The target is a cupin domain-containing protein from Streptomyces, possibly a single domain of it.

Target sequence: MLVTEFSTEVVAASERFALWQGATEQSHMRNRLRSNDHNDFRARMRGLDLGEVQVSALAYPHLKIVRTAKLIRQSDPEVYQINFFLGGQGIVSLDRRDTTLSSGDFMVMDSSCPFQGDVLADPGRWSHVTVQCPRGLLPLPEKAAQHLLAVPISGRQAWAGCLLAG

Starting minibinder sequence: MDKLIKEVYDFLDDGGSEDPWEHVDKILSSMIDFLENSPNSEDFEYIINFLRRLQEEIEEEMEK

Predicted complex (target, then binder):
């Protein structure tokens, strides 16, 4: 049984951000984290571990995430993260591109690629759902990877199209 | 979209009352539906197929 439920509110306010950083490093990957709410970081995570694959939902306030080449060289789990952004807004930066991240966007991330994210989630709502798997379980051809990795994909127009087609 | 996102939120927030496998099955169904109805759904074929295989494994566990 592999269900995890985790909340920073089980510790004192000043300890919450460090707890979150440690927990997410252990469950996902090592990143450098910063937050405007670091003095009282109220966050939670619910996850199901399916062996090599993990499905998680995370809820947190403001969070800046930086994955550097140095951090990757120190520890790289060699995974893809398939992310569905549930609420709030953000910016994802890869190389020389900044891309807006909005509610309903879908994005695949590669743990071996540097990136930056700056996310401000809606209070009291889940920020995103992630499916994390070893790259070997999702062998993306180079062409597909070029179109998908670190690019937010909006589904809002797709939902409108589906309704019209139906 | 807002309906689908709300269904995912309700599912996750109801986390103690249902079988965890049922929670994940619904999340995967929502993600697959999102991608299949995307204007560029052909670009997501590998991801859709992966999520479907994962869903099949979950459904097998639920049948035990």

All structures and changes in binding described here are predicted by computation, and none has been measured experimentally.

Round 1 introduces L12M and N40Y into the starting binder, and the pair is predicted to boost binding. In the binder's first helix, L12 rests on target A57, whereas the longer methionine also reaches target R44 and L58. Binder loop residue N40 has no stable partner, but tyrosine there lies against target C162. Either replacement could help by burying more surface. Both are kept in the parent sequence, the best design so far, on which each new round builds.

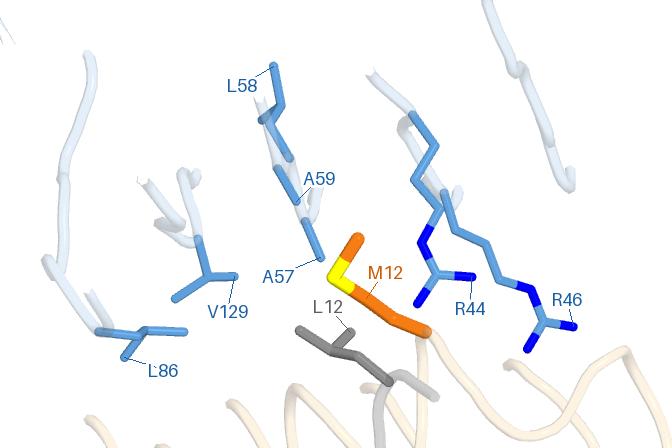
Binder replacement L12M near target R44, A57 and L58, with the old side chain in gray, the new one in orange and target residues in blue. Each close-up shows one of several predicted models, with close polar atoms joined by dashes; the text counts only contacts that most of the models share.

Round 2 tests F11M with F34W, which is predicted to diminish binding sharply. Binder F11 lies against target R46 and G47 and forms a backbone hydrogen bond to R46, and methionine keeps none of this. Tryptophan at binder position 34 retains target F106 but exchanges F84 and G155 for I153. The binder docks differently, so these changes may not be purely local.

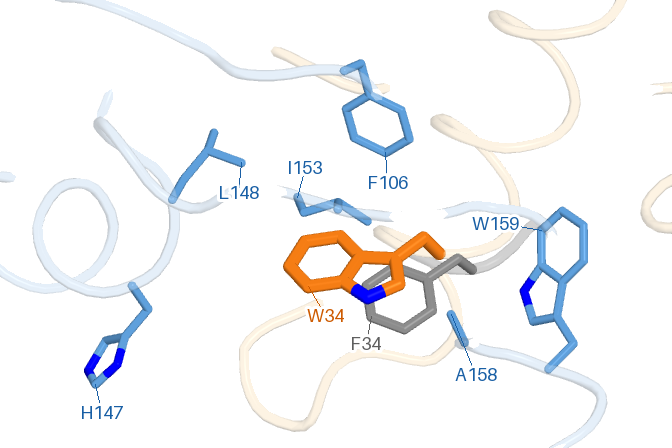
F34W near target F106, I153 and W159, with the old binder overlaid on the new pose.

In round 3, D14N and F34L leave predicted binding essentially unchanged, and neither is kept. Binder position 14 only grazes target R46 with either side chain. In the binder's second helix, leucine at 34 still meets target F84 but gives up F106 and G155, suggesting that an aromatic ring is dispensable here.

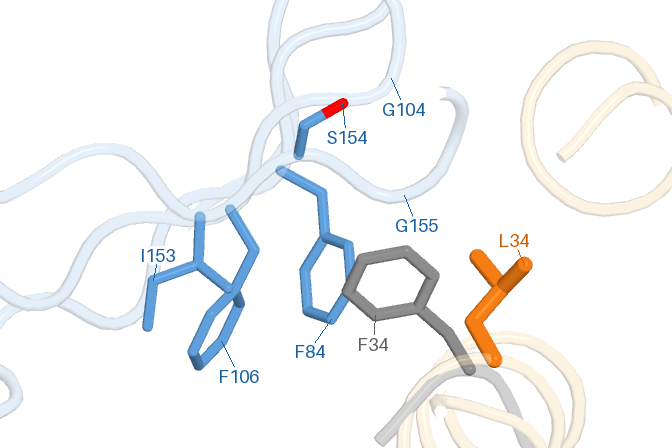
F34L beside target F84, F106 and G155.

Round 4 pairs L4W with Y46I and is predicted to diminish binding greatly. Binder L4 sits on target F84 and L86, while tryptophan meets target R156 instead. The binder shifts, and its I5 and V8 also leave target L86. Isoleucine at binder position 46 keeps target P141 and adds P139, so the likelier cause is a bulky tryptophan displacing the first helix.

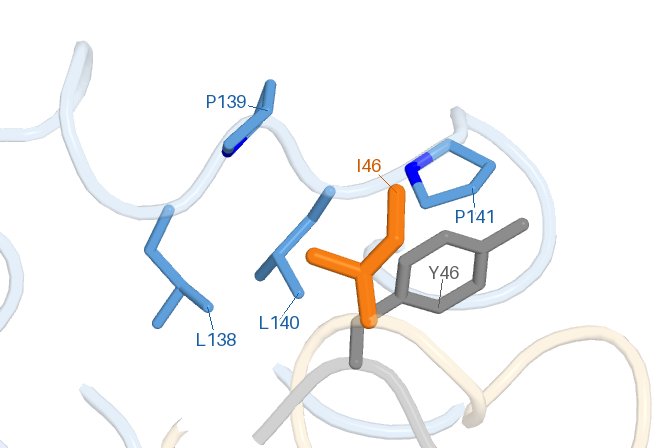
Y46I alongside target L138, P139, L140 and P141.

F34M and I47F, the replacements in round 5, are predicted to diminish binding substantially. Of the target partners of binder F34, methionine retains only G155. Binder I47 fits against target I82 and L148, and phenylalanine adds L138 and L140, but binder L54 separates from target L50. The larger ring may disturb the seating of the third helix, although the two effects cannot be separated.

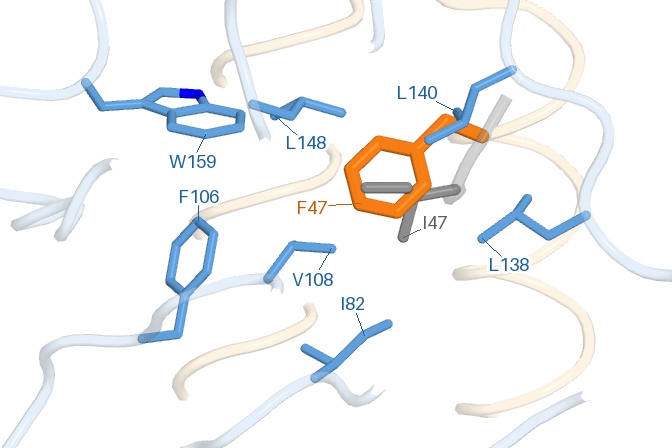
I47F among target I82, L138, L140 and L148.

Round 6 combines P20L and Y40L, and binding is predicted to diminish steeply. Leucine at binder position 20 preserves the contact with target V3 and adds R46. At position 40, leucine loses the tyrosine's contact with target C162, and binder L35 comes away from target F84. The lost packing may be responsible, as may the removal of a proline that could help start the second helix.

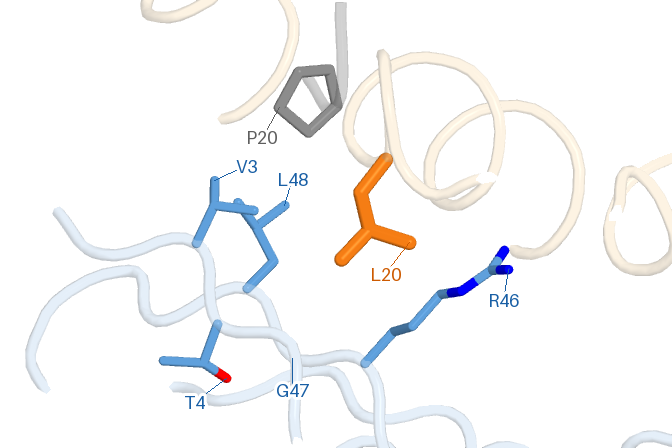
P20L near target V3, R46 and L48.

For round 7, the replacements are F50L and L54W, which are predicted to diminish binding severely. In the parent sequence, F50 occupies a hydrophobic pocket formed by target V53, I82, C133, L137 and L138, and binder L54 covers target L50 and V53. The variant cannot be placed reliably, so its contacts are unknown. Shrinking one side chain while enlarging its neighbor plausibly spoils the fit.

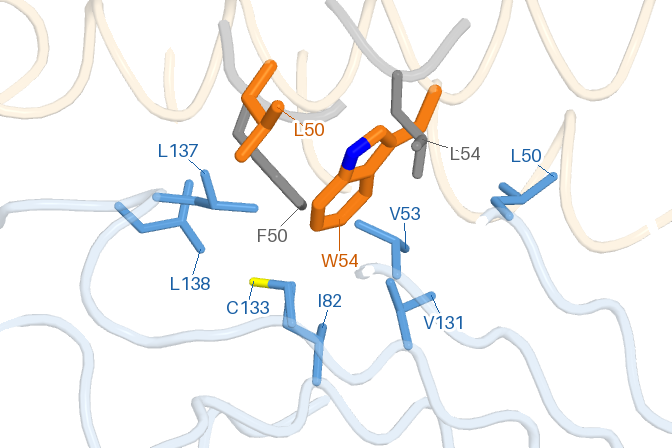
Binder replacements F50L and L54W with target L50, V53, I82, C133 and L137.

Round 8 brings D14S and R53L, a pair predicted to diminish binding. Serine gains a hydrogen bond to target R46, which aspartate only brushes. However, binder R53 donates a hydrogen bond to the backbone of target L137, and leucine makes no lasting contact in its place. Binder F34 also loses target F106. These losses appear to outweigh the new bond.

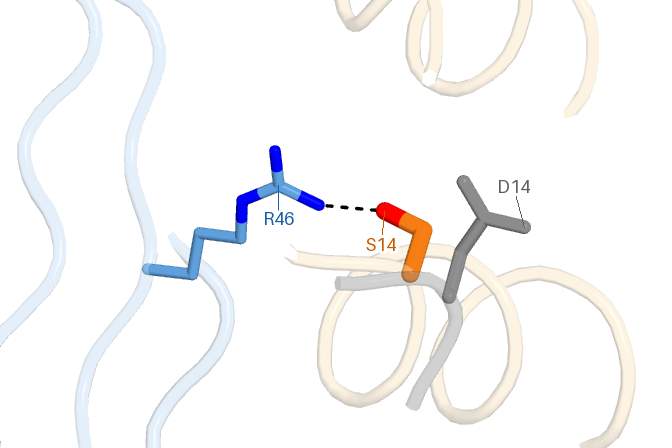
D14S next to target R46.

With D2Q and F11L, round 9 is predicted to diminish binding markedly. Binder D2 has no regular partner in the parent sequence, whereas F11 lies over target R46 and G47. No dependable docking emerges for the variant. As in round 2, a large setback accompanies removal of the F11 ring, which points to that position without isolating it.

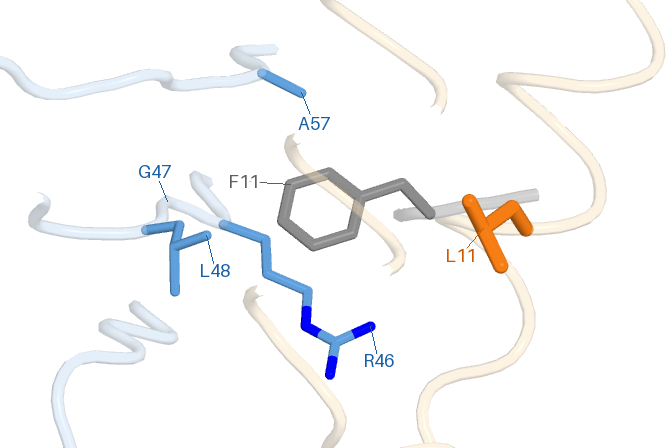
F11L near target R46, G47, L48 and A57, with the variant overlaid on the pose of the parent sequence.

Round 10 introduces L4R and D14R, which are predicted to diminish binding. Neither arginine settles on the target. The first gives up the leucine's hydrophobic contacts with target F84 and L86, and the second may be repelled by target R46, which D14 lightly touches. The binder moves, and its F11 loses the backbone hydrogen bond to target R46.

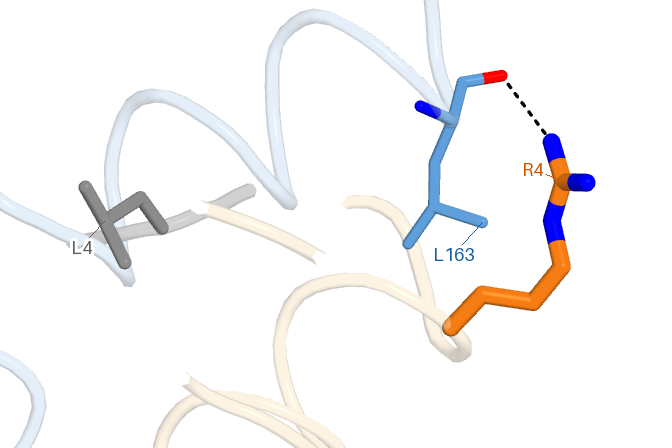
L4R and target L163, with the old binder overlaid on the new pose.

In round 11, D2N and D13R are predicted to diminish binding strongly. Binder D2 makes no consistent contact, but D13 forms a salt bridge with target R44. The variant has no trustworthy placement. Charge reversal at position 13 is the probable cause, since it would turn an attraction into a repulsion between two arginines.

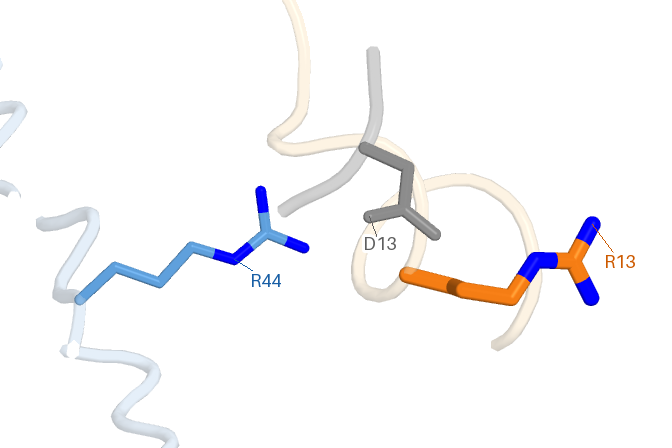
D13R and target R44, with the variant overlaid on the pose of the parent sequence.

Round 12 installs P20F and V24F, together predicted to diminish binding by a wide margin. Binder position 20 moves from target V3 to R46, A57 and W126. Position 24 keeps target V55 but trades L48 for F84, V129 and V131. Meanwhile, the binder shifts and its L4 loses target F84 and L86. The rings seem to gain their contacts at the expense of packing by the first helix.

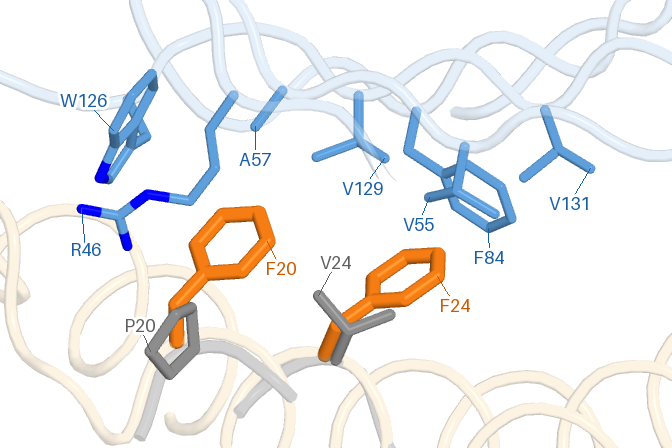
V24F and P20F among target R46, V55, F84, W126 and V129, with the old binder overlaid on the new pose.

G16R and D43N, in round 13, have little predicted effect on binding and are not carried forward. Binder position 16 has no settled contact as either glycine or arginine. Binder D43 hydrogen-bonds to target H147, while asparagine merely skims target L148 and L164, implying that this bond contributes little.

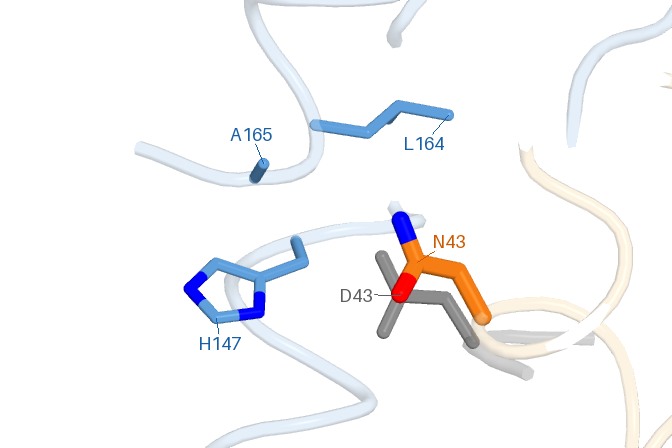
D43N near target H147, L164 and A165.

Round 14 tries Y9F and L54P, which are predicted to diminish binding drastically. Phenylalanine lacks the hydroxyl with which binder Y9 can hydrogen-bond to target S127. Proline removes the leucine that covers target L50 and V53, and it is likely to distort the third helix because it has no backbone amide hydrogen. The variant's position on the target is uncertain, so neither explanation can be checked.

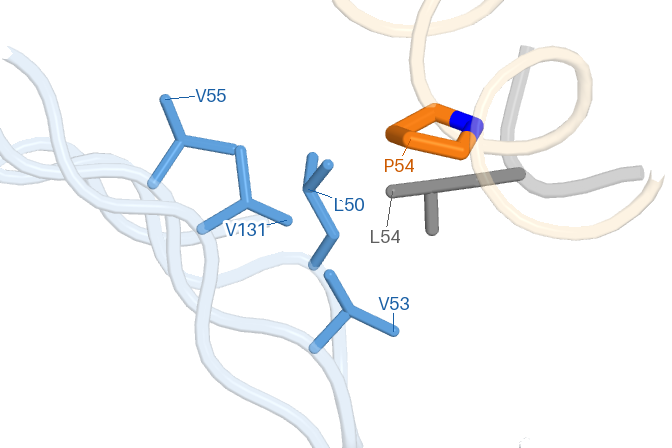
L54P with target L50, V53, V55 and V131.

Round 15 combines W21L and F34Y, which are predicted to boost binding. Binder position 21 switches from target L48 to target M1. Tyrosine at 34 loses target F106 but keeps F84 and G155 and adds a hydrogen bond to the backbone of target G104. Binder Y40 also gains target A158. A hydroxyl suits a site where hydrophobic side chains adjoin accessible backbone, though W21L may share the credit. Both replacements join the parent sequence.

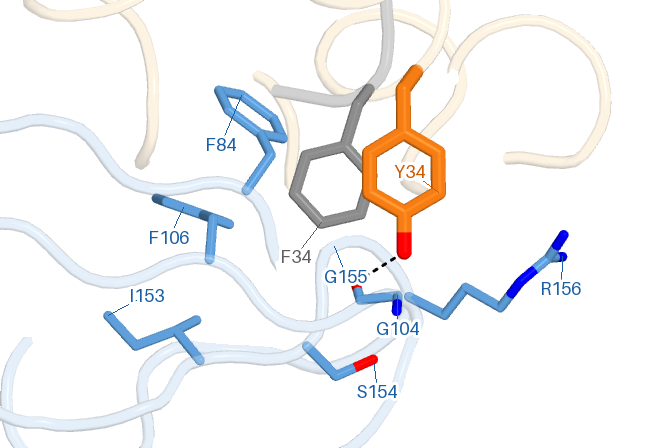
F34Y among target F84, G104, F106 and G155.

In round 16, P20A and M31A are predicted to diminish binding relative to the updated parent sequence. Alanine at binder position 20 still touches target V3. Binder M31 spans target F84, V129 and V131, but alanine reaches only F84. This probably leaves a gap over the target's sheet, which a new backbone hydrogen bond between binder G16 and target R46 does not offset.

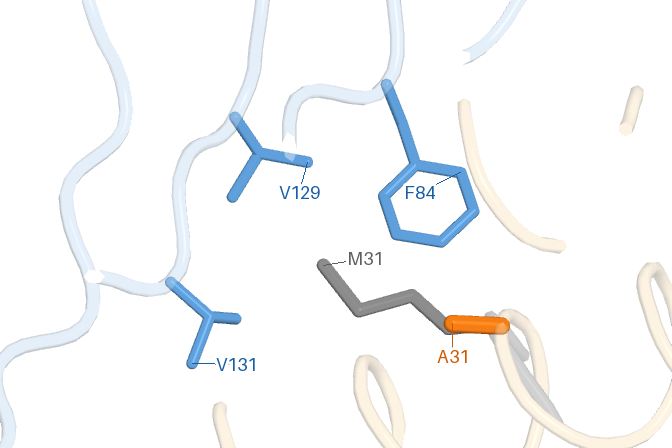
M31A with target F84, V129 and V131.

Round 17 tests D10K and S17P, and the pair is predicted to diminish binding greatly. Binder position 10 has no persistent partner before or after, and proline at 17 adds only a glancing contact with target R46. The contacts do not explain the result. Altered charge or a constrained binder loop may contribute.

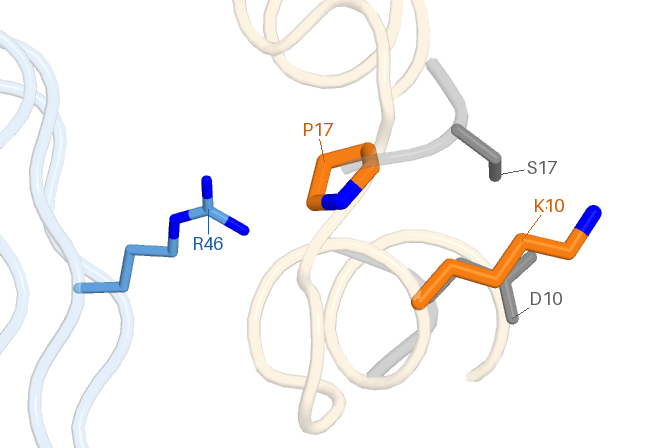
S17P and D10K with target R46, the old binder overlaid on the new pose.

F11L returns in round 18 alongside Y46K, a combination predicted to diminish binding sharply. Leucine at binder position 11 loses target R46 and G47, and the binder adopts another orientation. Binder Y46 lies on target L140 and P141, whereas lysine scarcely reaches target P139. The result fits the earlier F11 variants, although a charged side chain may also be a poor match for this nonpolar target loop.

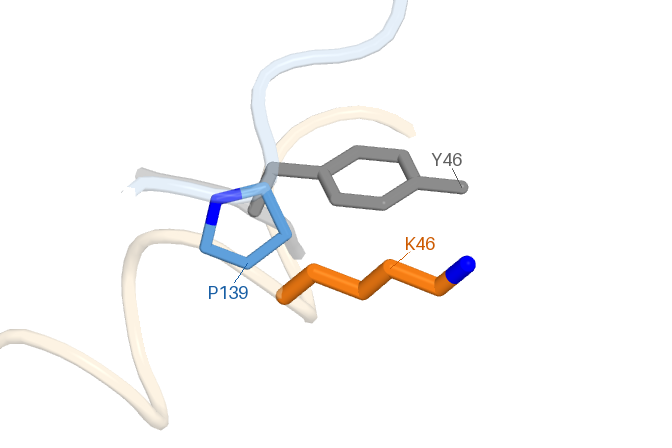
Y46K near target P139, with the old binder overlaid on the new pose.

Round 19 pairs F44L with Y46I, leaving predicted binding about level, so the parent sequence stands. Leucine at binder position 44 keeps target F106 but loses I153 and W159. Isoleucine at 46 keeps target L140 and exchanges P141 for P139. Both sites appear to tolerate smaller hydrophobic residues, which supports L4W as the main liability in round 4.

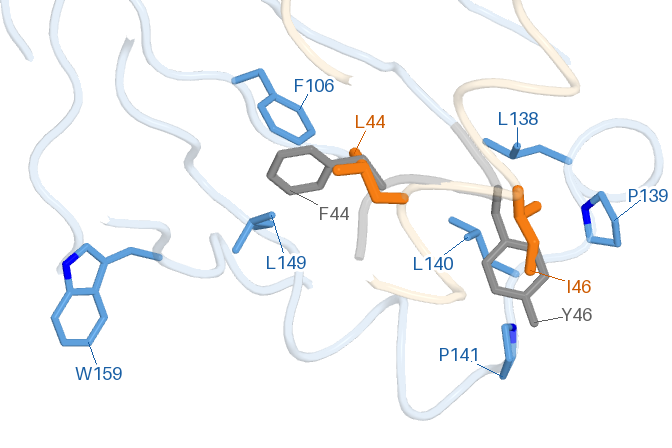
Y46I and F44L near target F106, P139, L140, P141 and W159.

The best design overall comes from round 15 and carries L12M, W21L, F34Y and N40Y. Together these replacements are predicted to boost binding greatly over the starting design, and the interface is modelled with confidence.

Final minibinder sequence: MDKLIKEVYDFMDDGGSEDPLEHVDKILSSMIDYLENSPYSEDFEYIINFLRRLQEEIEEEMEK

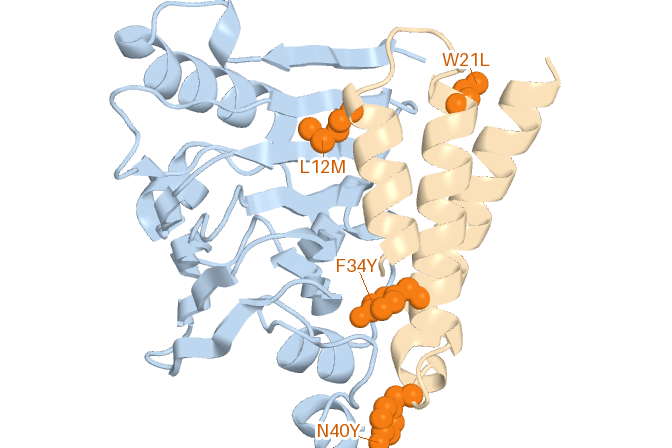
The whole final complex, with the target in pale blue, the binder in pale orange and side chains that differ from the start as orange spheres.

The predictions favor a binder that covers the target's hydrophobic strands with nonpolar side chains of matching size. Binder L4, I5 and V8 gather around target L86, binder M12 reaches target A57 and L58, and binder M31 spans target F84, V129 and V131. On the binder's third helix, I47, F50 and L54 cover the patch that includes target L50, V53, I82 and C133. Smaller hydrophobic residues seem acceptable at binder positions 21, 34, 44 and 46.

Around this core, the favored design keeps an aromatic F11 against target R46 and G47, an acidic D13 opposite target R44, and Y40 against target A158. Hydrogen bonds link binder Y9 to target S127, and binder Y34 and R53 to the target backbone at G104 and L137, respectively.

Because every round changes two residues, these individual preferences remain inferences. The predictions argue against enlarging binder positions 4, 24, 47 or 54 to aromatics, trimming F11, M31 or F50, placing positive charge at 4 or 13, and putting proline within the third helix. Additional contacts appear useful chiefly when the existing packing stays largely in place.